Designing a minibinder for a SnoaL-like domain-containing protein

Target, a SnoaL-like domain-containing protein: MDASGLHRVPDGPVRRMLAAANRHDLEAMVSEFAEDYRNTTPVHPARSFTGSAQVRKNWTALFTGLPDLALTVHDAATGPDGKIWLEWSNRGTRPDGSVQRAAGVSILTVRDDRIAAAQFYLEPVDRDSGDVDDAISEALHGTAGGDRP

Starting binder: LSERVKELVSAAMKSPEGAEALLKYVEENEPTLEDSEFMHKSIKAIIKYHKVLNKVFGEDPRTTETIKLNEKTLKIVSKKLKKERKKHGVPN

All structures and binding effects described here are computed predictions, and none has been measured.

Step 1. In the starting binder, the first reference, Met13 rests against the target's Arg94, Pro95 and Asp96, while Lys55 has no lasting target contact. What do M13F and K55E do? Prediction: binding is essentially unchanged, and the reference stays. Phe13 meets the same three loop residues and Glu55 makes no regular contact, so an aromatic ring seems an acceptable substitute for methionine.

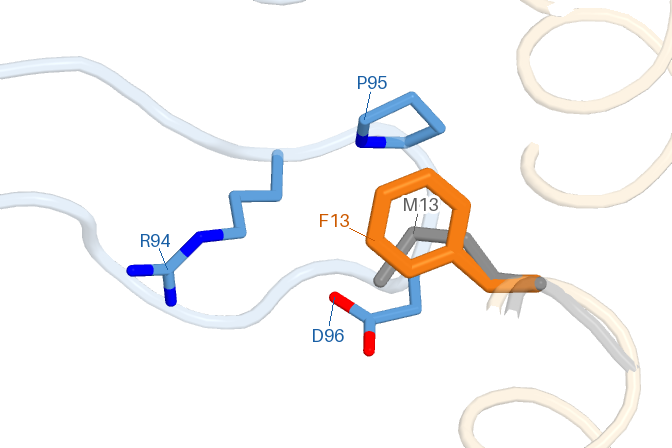
M13F beside target Arg94, Pro95 and Asp96, with the old side chain gray, the new one orange and target residues blue. Here and below, any dashes link polar atoms that lie close in one sampled model; only those that persist from model to model count as bonds in the text.

Step 2. The binder's Lys48 touches target Thr64, its Tyr49 covers Thr64 and Gly65, and its Phe57 meets target Lys57 and Ala61. How does it fare with K48R, Y49K and F57M? Prediction: it is far less likely to bind, by the model, and the changes are dropped. No reliable bound arrangement emerges. A charge at binder position 49, facing an uncharged patch, is one plausible cause.

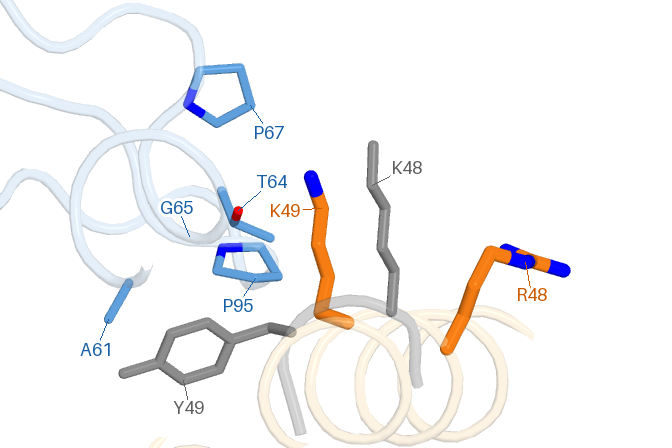
Y49K and K48R near target Thr64, Gly65 and Pro95.

Step 3. Binder Ser42 only grazes target Pro95. What follows from S42Q alone? Prediction: the change is predicted to improve binding, and this design becomes the reference. Gln42 lies against target Asp96, suggesting that the longer polar side chain bridges a gap to the loop in this version of the binder.

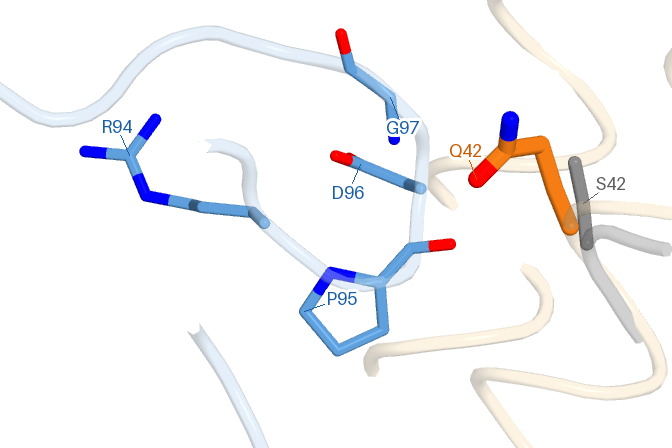
S42Q with target Arg94, Pro95, Asp96 and Gly97.

Step 4. Val52 in the binder's third helix contacts target Thr64, and binder Phe57 contacts target Lys57 and Ala61. What happens with V52P and F57M? Prediction: the variant underperforms badly in silico and is set aside. The model cannot place it on the target with confidence. Proline lacks the backbone NH needed for helical hydrogen bonding and may distort this helix, though losing the ring at binder position 57 could also matter.

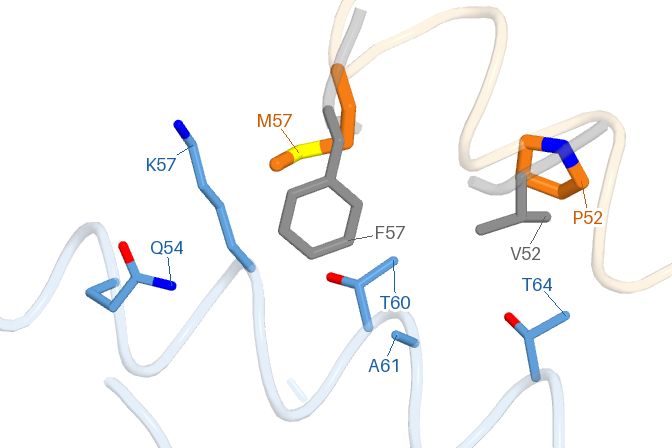
F57M and V52P overlaid on the reference's pose, near target Lys57, Ala61 and Thr64.

Step 5. Binder Ser36 and Met39 make no regular target contact, whereas Gln42 reaches target Asp96. Where do S36A, M39L and Q42S lead? Prediction: together they are predicted to impair binding severely, so Gln42 stays. Ser42 only brushes Pro95, Ala36 and Leu39 engage nothing consistently, and binder Phe38 now meets Asp96. Undoing step 3 may contribute, but the contacts do not explain so large a loss.

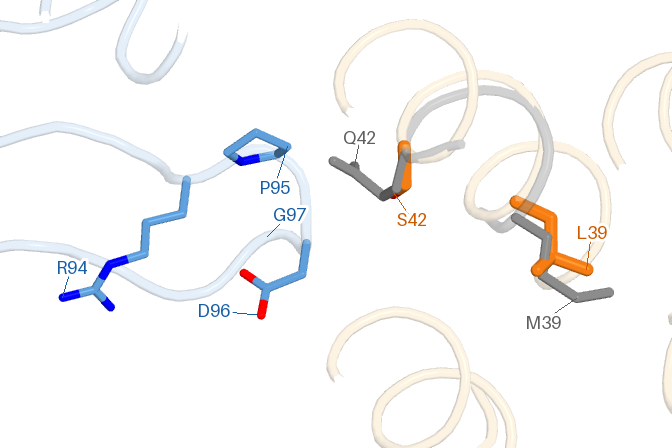
Q42S and M39L with the target loop from Arg94 to Gly97.

Step 6. Binder Ala45 sits against target Pro95, and Tyr49 now spans target Thr64, Gly65 and Pro95. What is the effect of A45I and Y49F? Prediction: the design is predicted to bind much more weakly and is not kept. Both new residues retain their partners, but binder Gln42 loses Asp96 and binder Phe57 loses target Lys57. The bulkier isoleucine may nudge the helix out of position, although its effect is not separated from that of Phe49.

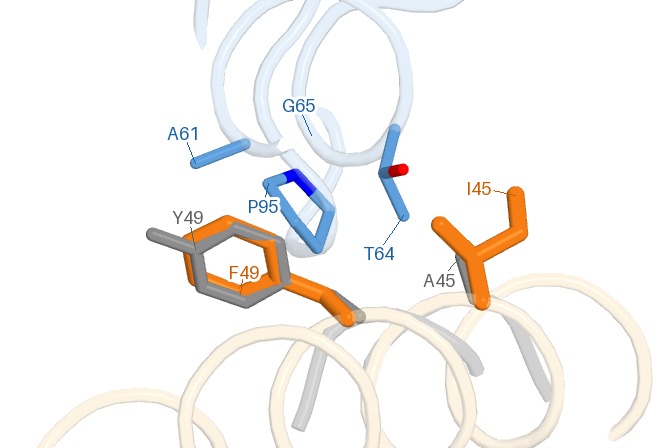
Y49F and A45I beside target Thr64, Gly65 and Pro95.

Step 7. In the reference, Met13 touches target Pro95 and Asp96, Val52 touches Thr64, and Val56 touches target Lys57 and Thr60. How do M13L, V52T and V56L compare? Prediction: the variant is less likely to bind, by the model, and the reference holds. Leu13 and Thr52 keep their contacts, while Leu56 retains only Thr60. The lost contact, or a polar hydroxyl replacing a methyl at binder position 52, could be responsible.

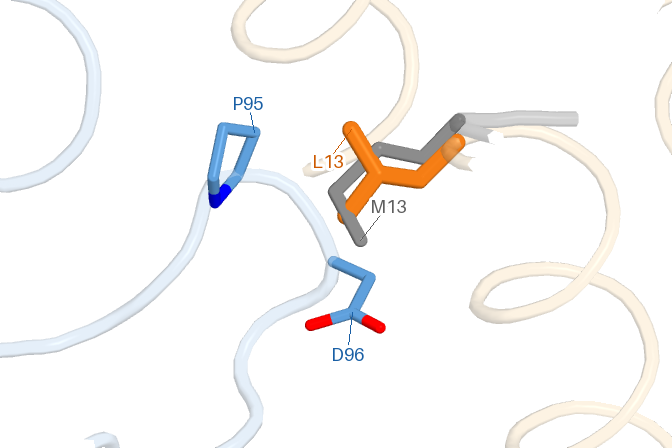
M13L next to target Pro95 and Asp96.

Step 8. Binder Met13 still lies on target Pro95 and Asp96, and Tyr49 on Thr64, Gly65 and Pro95. What comes of pairing M13F with Y49L? Prediction: the pair outperforms the reference in silico and is carried forward. Phe13 adds target Arg94, and Leu49 keeps all three partners. Binder Lys48 gains Thr64 and Val52 gains Thr60, while Gln42 loses its firm contact with Asp96. Since M13F made little difference in step 1, the smaller leucine may be letting the helix settle closer, but it is not tested alone.

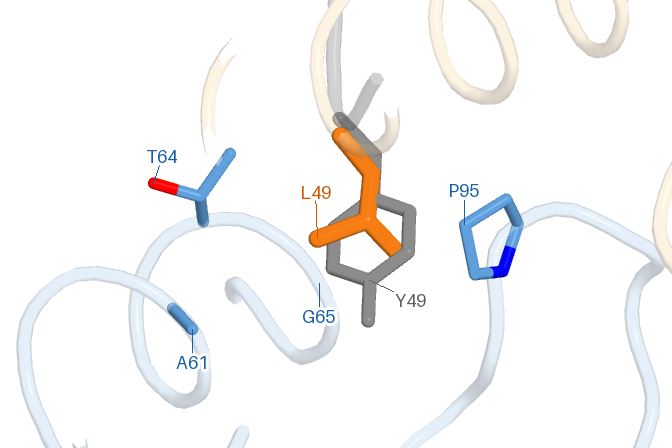
Y49L among target Ala61, Thr64, Gly65 and Pro95.

Step 9. Binder Ser10 hydrogen-bonds to target Asp96, Phe13 covers Arg94 through Asp96, and Leu49 contacts Thr64, Gly65 and Pro95. What do S10L, F13R and L49M bring? Prediction: binding is predicted to be much weaker, and none is retained. There is no dependable complex to inspect. Leucine cannot make serine's side-chain hydrogen bond, and Arg13 would put a positive charge near target Arg94, so either might be costly.

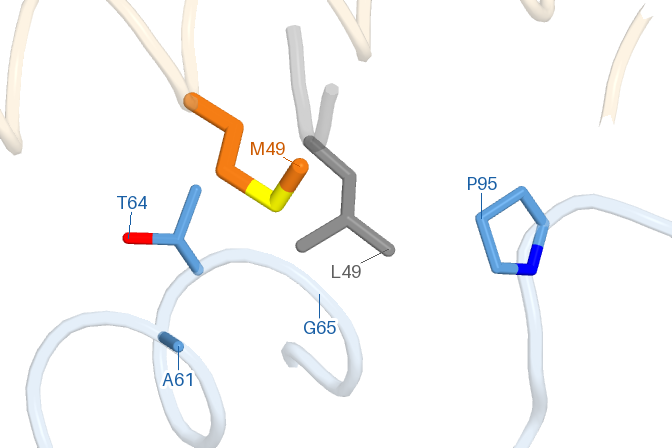
L49M with target Thr64, Gly65 and Pro95.

Step 10. Binder Phe13 touches target Arg94, Pro95 and Asp96, Val52 touches Thr60 and Thr64, and Phe57 touches target Lys57 and Ala61. How does the model respond to F13L, V52T and F57I? Prediction: it finds the variant far less likely to bind, leaving the reference in place. Thr52 keeps both partners, but Leu13 misses Arg94 and Ile57 has no lasting target contact. The two rings probably supply reach that these branched side chains lack.

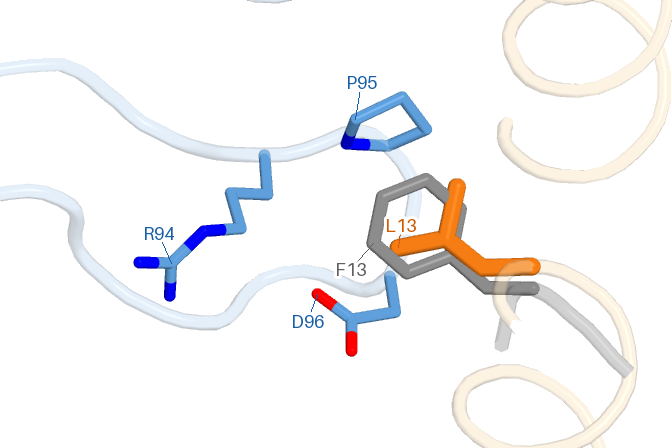
F13L against target Arg94, Pro95 and Asp96.

Step 11. Binder Ser10 has its hydrogen bond to target Asp96, and Val56 leans on target Lys57 and Thr60. What about S10D with V56P? Prediction: these changes are predicted to impair binding greatly and are discarded. The binder's position on the target becomes uncertain. Asp10 would likely repel Asp96, and Pro56 could disrupt the third helix.

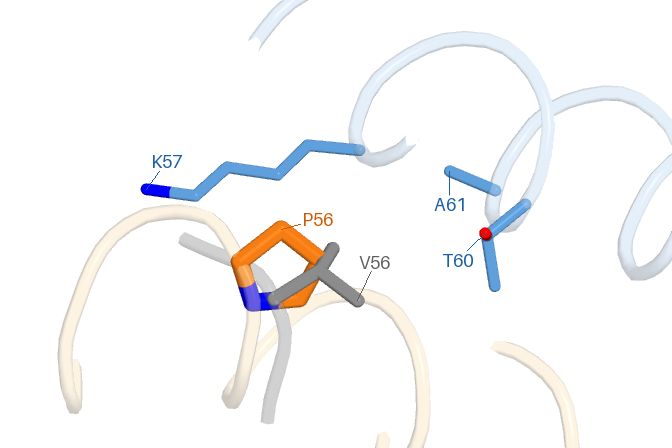
V56P overlaid on the reference's pose, with target Lys57, Thr60 and Ala61.

Step 12. Binder Lys48 and Leu49 share target Thr64, with Leu49 also meeting Gly65 and Pro95. What results from K48H and L49Q? Prediction: the design underperforms by a wide margin in silico and is left behind. No convincing binding geometry appears. Glutamine's amide may find no hydrogen-bond partners in leucine's place, though His48 could share the blame.

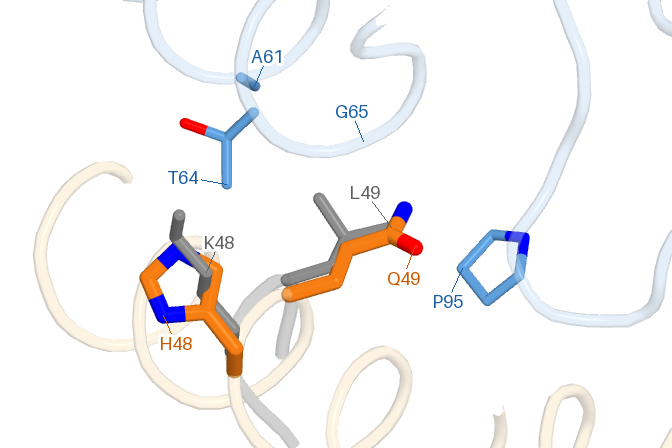
L49Q and K48H near target Thr64, Gly65 and Pro95.

Step 13. Binder Ala45 and Leu49 both contact target Pro95, and Leu49 extends to Thr64 and Gly65. How do A45L and L49D affect binding? Prediction: the variant is predicted to bind far more weakly, so the reference stands. The model settles on no trustworthy complex. Burying aspartate's charge would mean stripping away its water, and Leu45 may crowd a space that suits alanine.

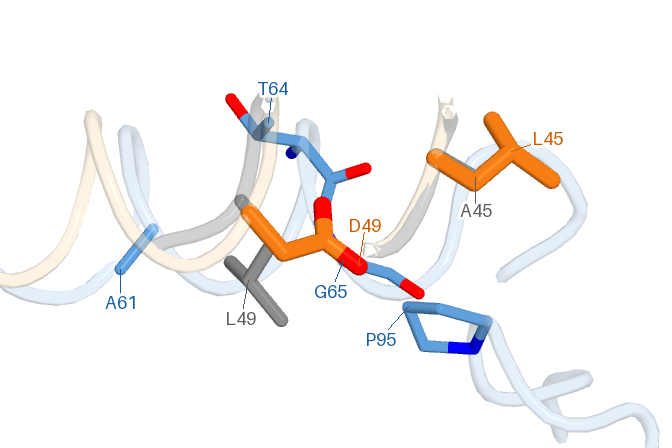
L49D and A45L overlaid on the reference's pose, beside target Thr64, Gly65 and Pro95.

Step 14. Binder Ala45 and Ile46 lie against target Pro95, and Phe57 against target Lys57 and Ala61. What happens with A45F, I46M and F57Y? Prediction: the combination underperforms heavily in silico and is not adopted. Phe45 reaches Gly65, Pro67 and Pro95, Met46 keeps Pro95, and Tyr57 adds a hydrogen bond to target Asn58, while binder Val52 loses Thr60. More contact need not mean a better fit: a third enlargement at binder position 45 accompanies a loss, suggesting crowding.

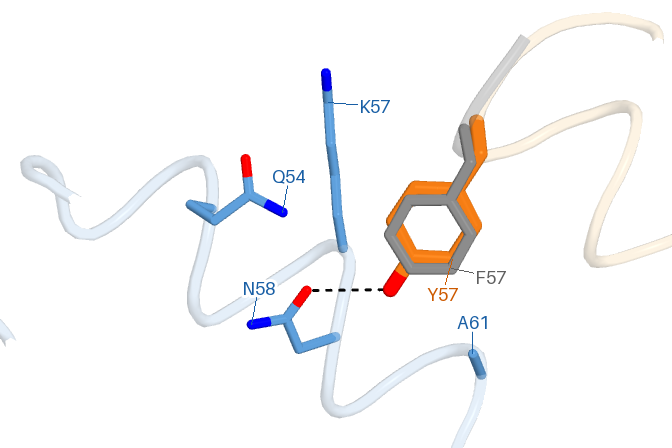
F57Y with target Gln54, Lys57, Asn58 and Ala61.

Step 15. Binder Gln42 now only skims target Pro95, Asp96 and Gly97, and binder Lys55 and Glu71 have no persistent target contact. What do Q42S, K55E and E71K do? Prediction: the design is predicted to bind more tightly and becomes the reference. Ser42 hydrogen-bonds to the backbone of Pro95, while Glu55 and Lys71 form no regular contacts. Unlike in step 5, the binder carries Phe13 and Leu49, which may position the short serine better. The two charge reversals could also contribute.

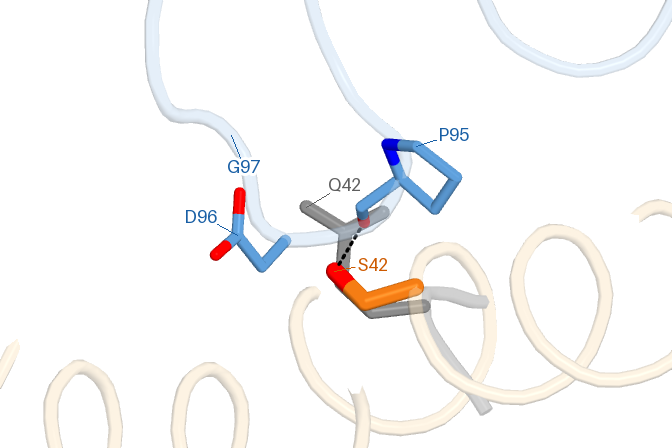
Q42S beside target Pro95, Asp96 and Gly97.

Step 16. Binder Val9 contacts target Asp96, Lys48 contacts Thr64, and Leu49 contacts Thr64, Gly65 and Pro95. Where do V9L, K48R and L49F take the design? Prediction: it is much less likely to bind, by the model, and all three are dropped. Phe49 keeps leucine's partners, but Leu9 and Arg48 only graze theirs. Binder Ser10 no longer nestles against Asp96, and Val52 loses Thr60. The larger side chains may be holding the surfaces apart.

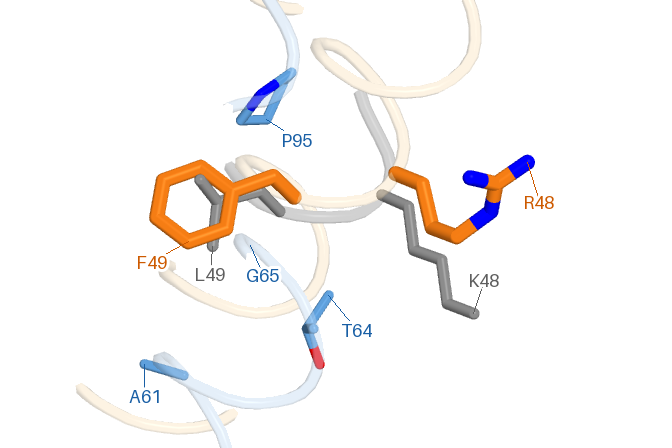
L49F and K48R near target Thr64, Gly65 and Pro95.

Step 17. Binder Phe57 touches target Lys57 and Ala61, while Thr66 and Glu84, in the binder's fourth helix, lack regular target contacts. What is the effect of F57Y, T66I and E84L? Prediction: the changes are predicted to improve binding and are kept. Tyr57 stays on target Lys57, gives up Ala61 and hydrogen-bonds to Asn58. That bond may help here, with Ala45 and Ile46 intact, unlike in step 14. Ile66 and Leu84 do not engage the target, but an indirect contribution cannot be excluded.

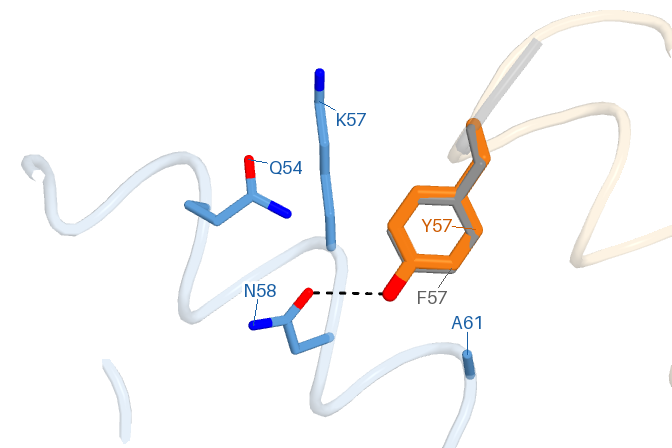
F57Y among target Gln54, Lys57, Asn58 and Ala61.

The design from step 17 is the best overall. It carries M13F, Y49L, K55E, F57Y, T66I, E71K and E84L, and it far outperforms the starting binder in silico, with a confidently modelled interface.

Final binder: LSERVKELVSAAFKSPEGAEALLKYVEENEPTLEDSEFMHKSIKAIIKLHKVLNEVYGEDPRTTEIIKLNKKTLKIVSKKLKKLRKKHGVPN

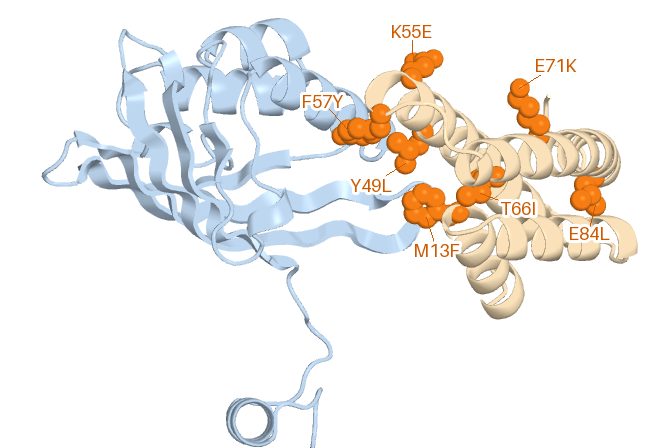
The final complex, with the target pale blue, the binder pale orange and side chains that differ from the start as orange spheres.

The predictions favor a binder that holds two parts of this target, though most preferences are inferred from combined changes. At the target's Arg94–Asp96 loop, they favor compact Val9, a hydrogen-bond donor such as Ser10 facing Asp96, and a broad hydrophobic side chain, phenylalanine or methionine, at binder position 13. Target Pro95 suits small Ala45 and nonpolar Ile46, with Ser42 bonding to its backbone in the final setting.

Along the target's helical surface from Lys57 to Gly65, the predictions favor a medium-sized nonpolar Leu49, supported by Lys48, Val52 and Val56. Binder position 57 does best with a ring, and tyrosine can also bond to target Asn58. They argue against prolines in the third helix, extra bulk at binder position 45, charged or strongly polar residues at 49, and a negative charge opposite target Asp96.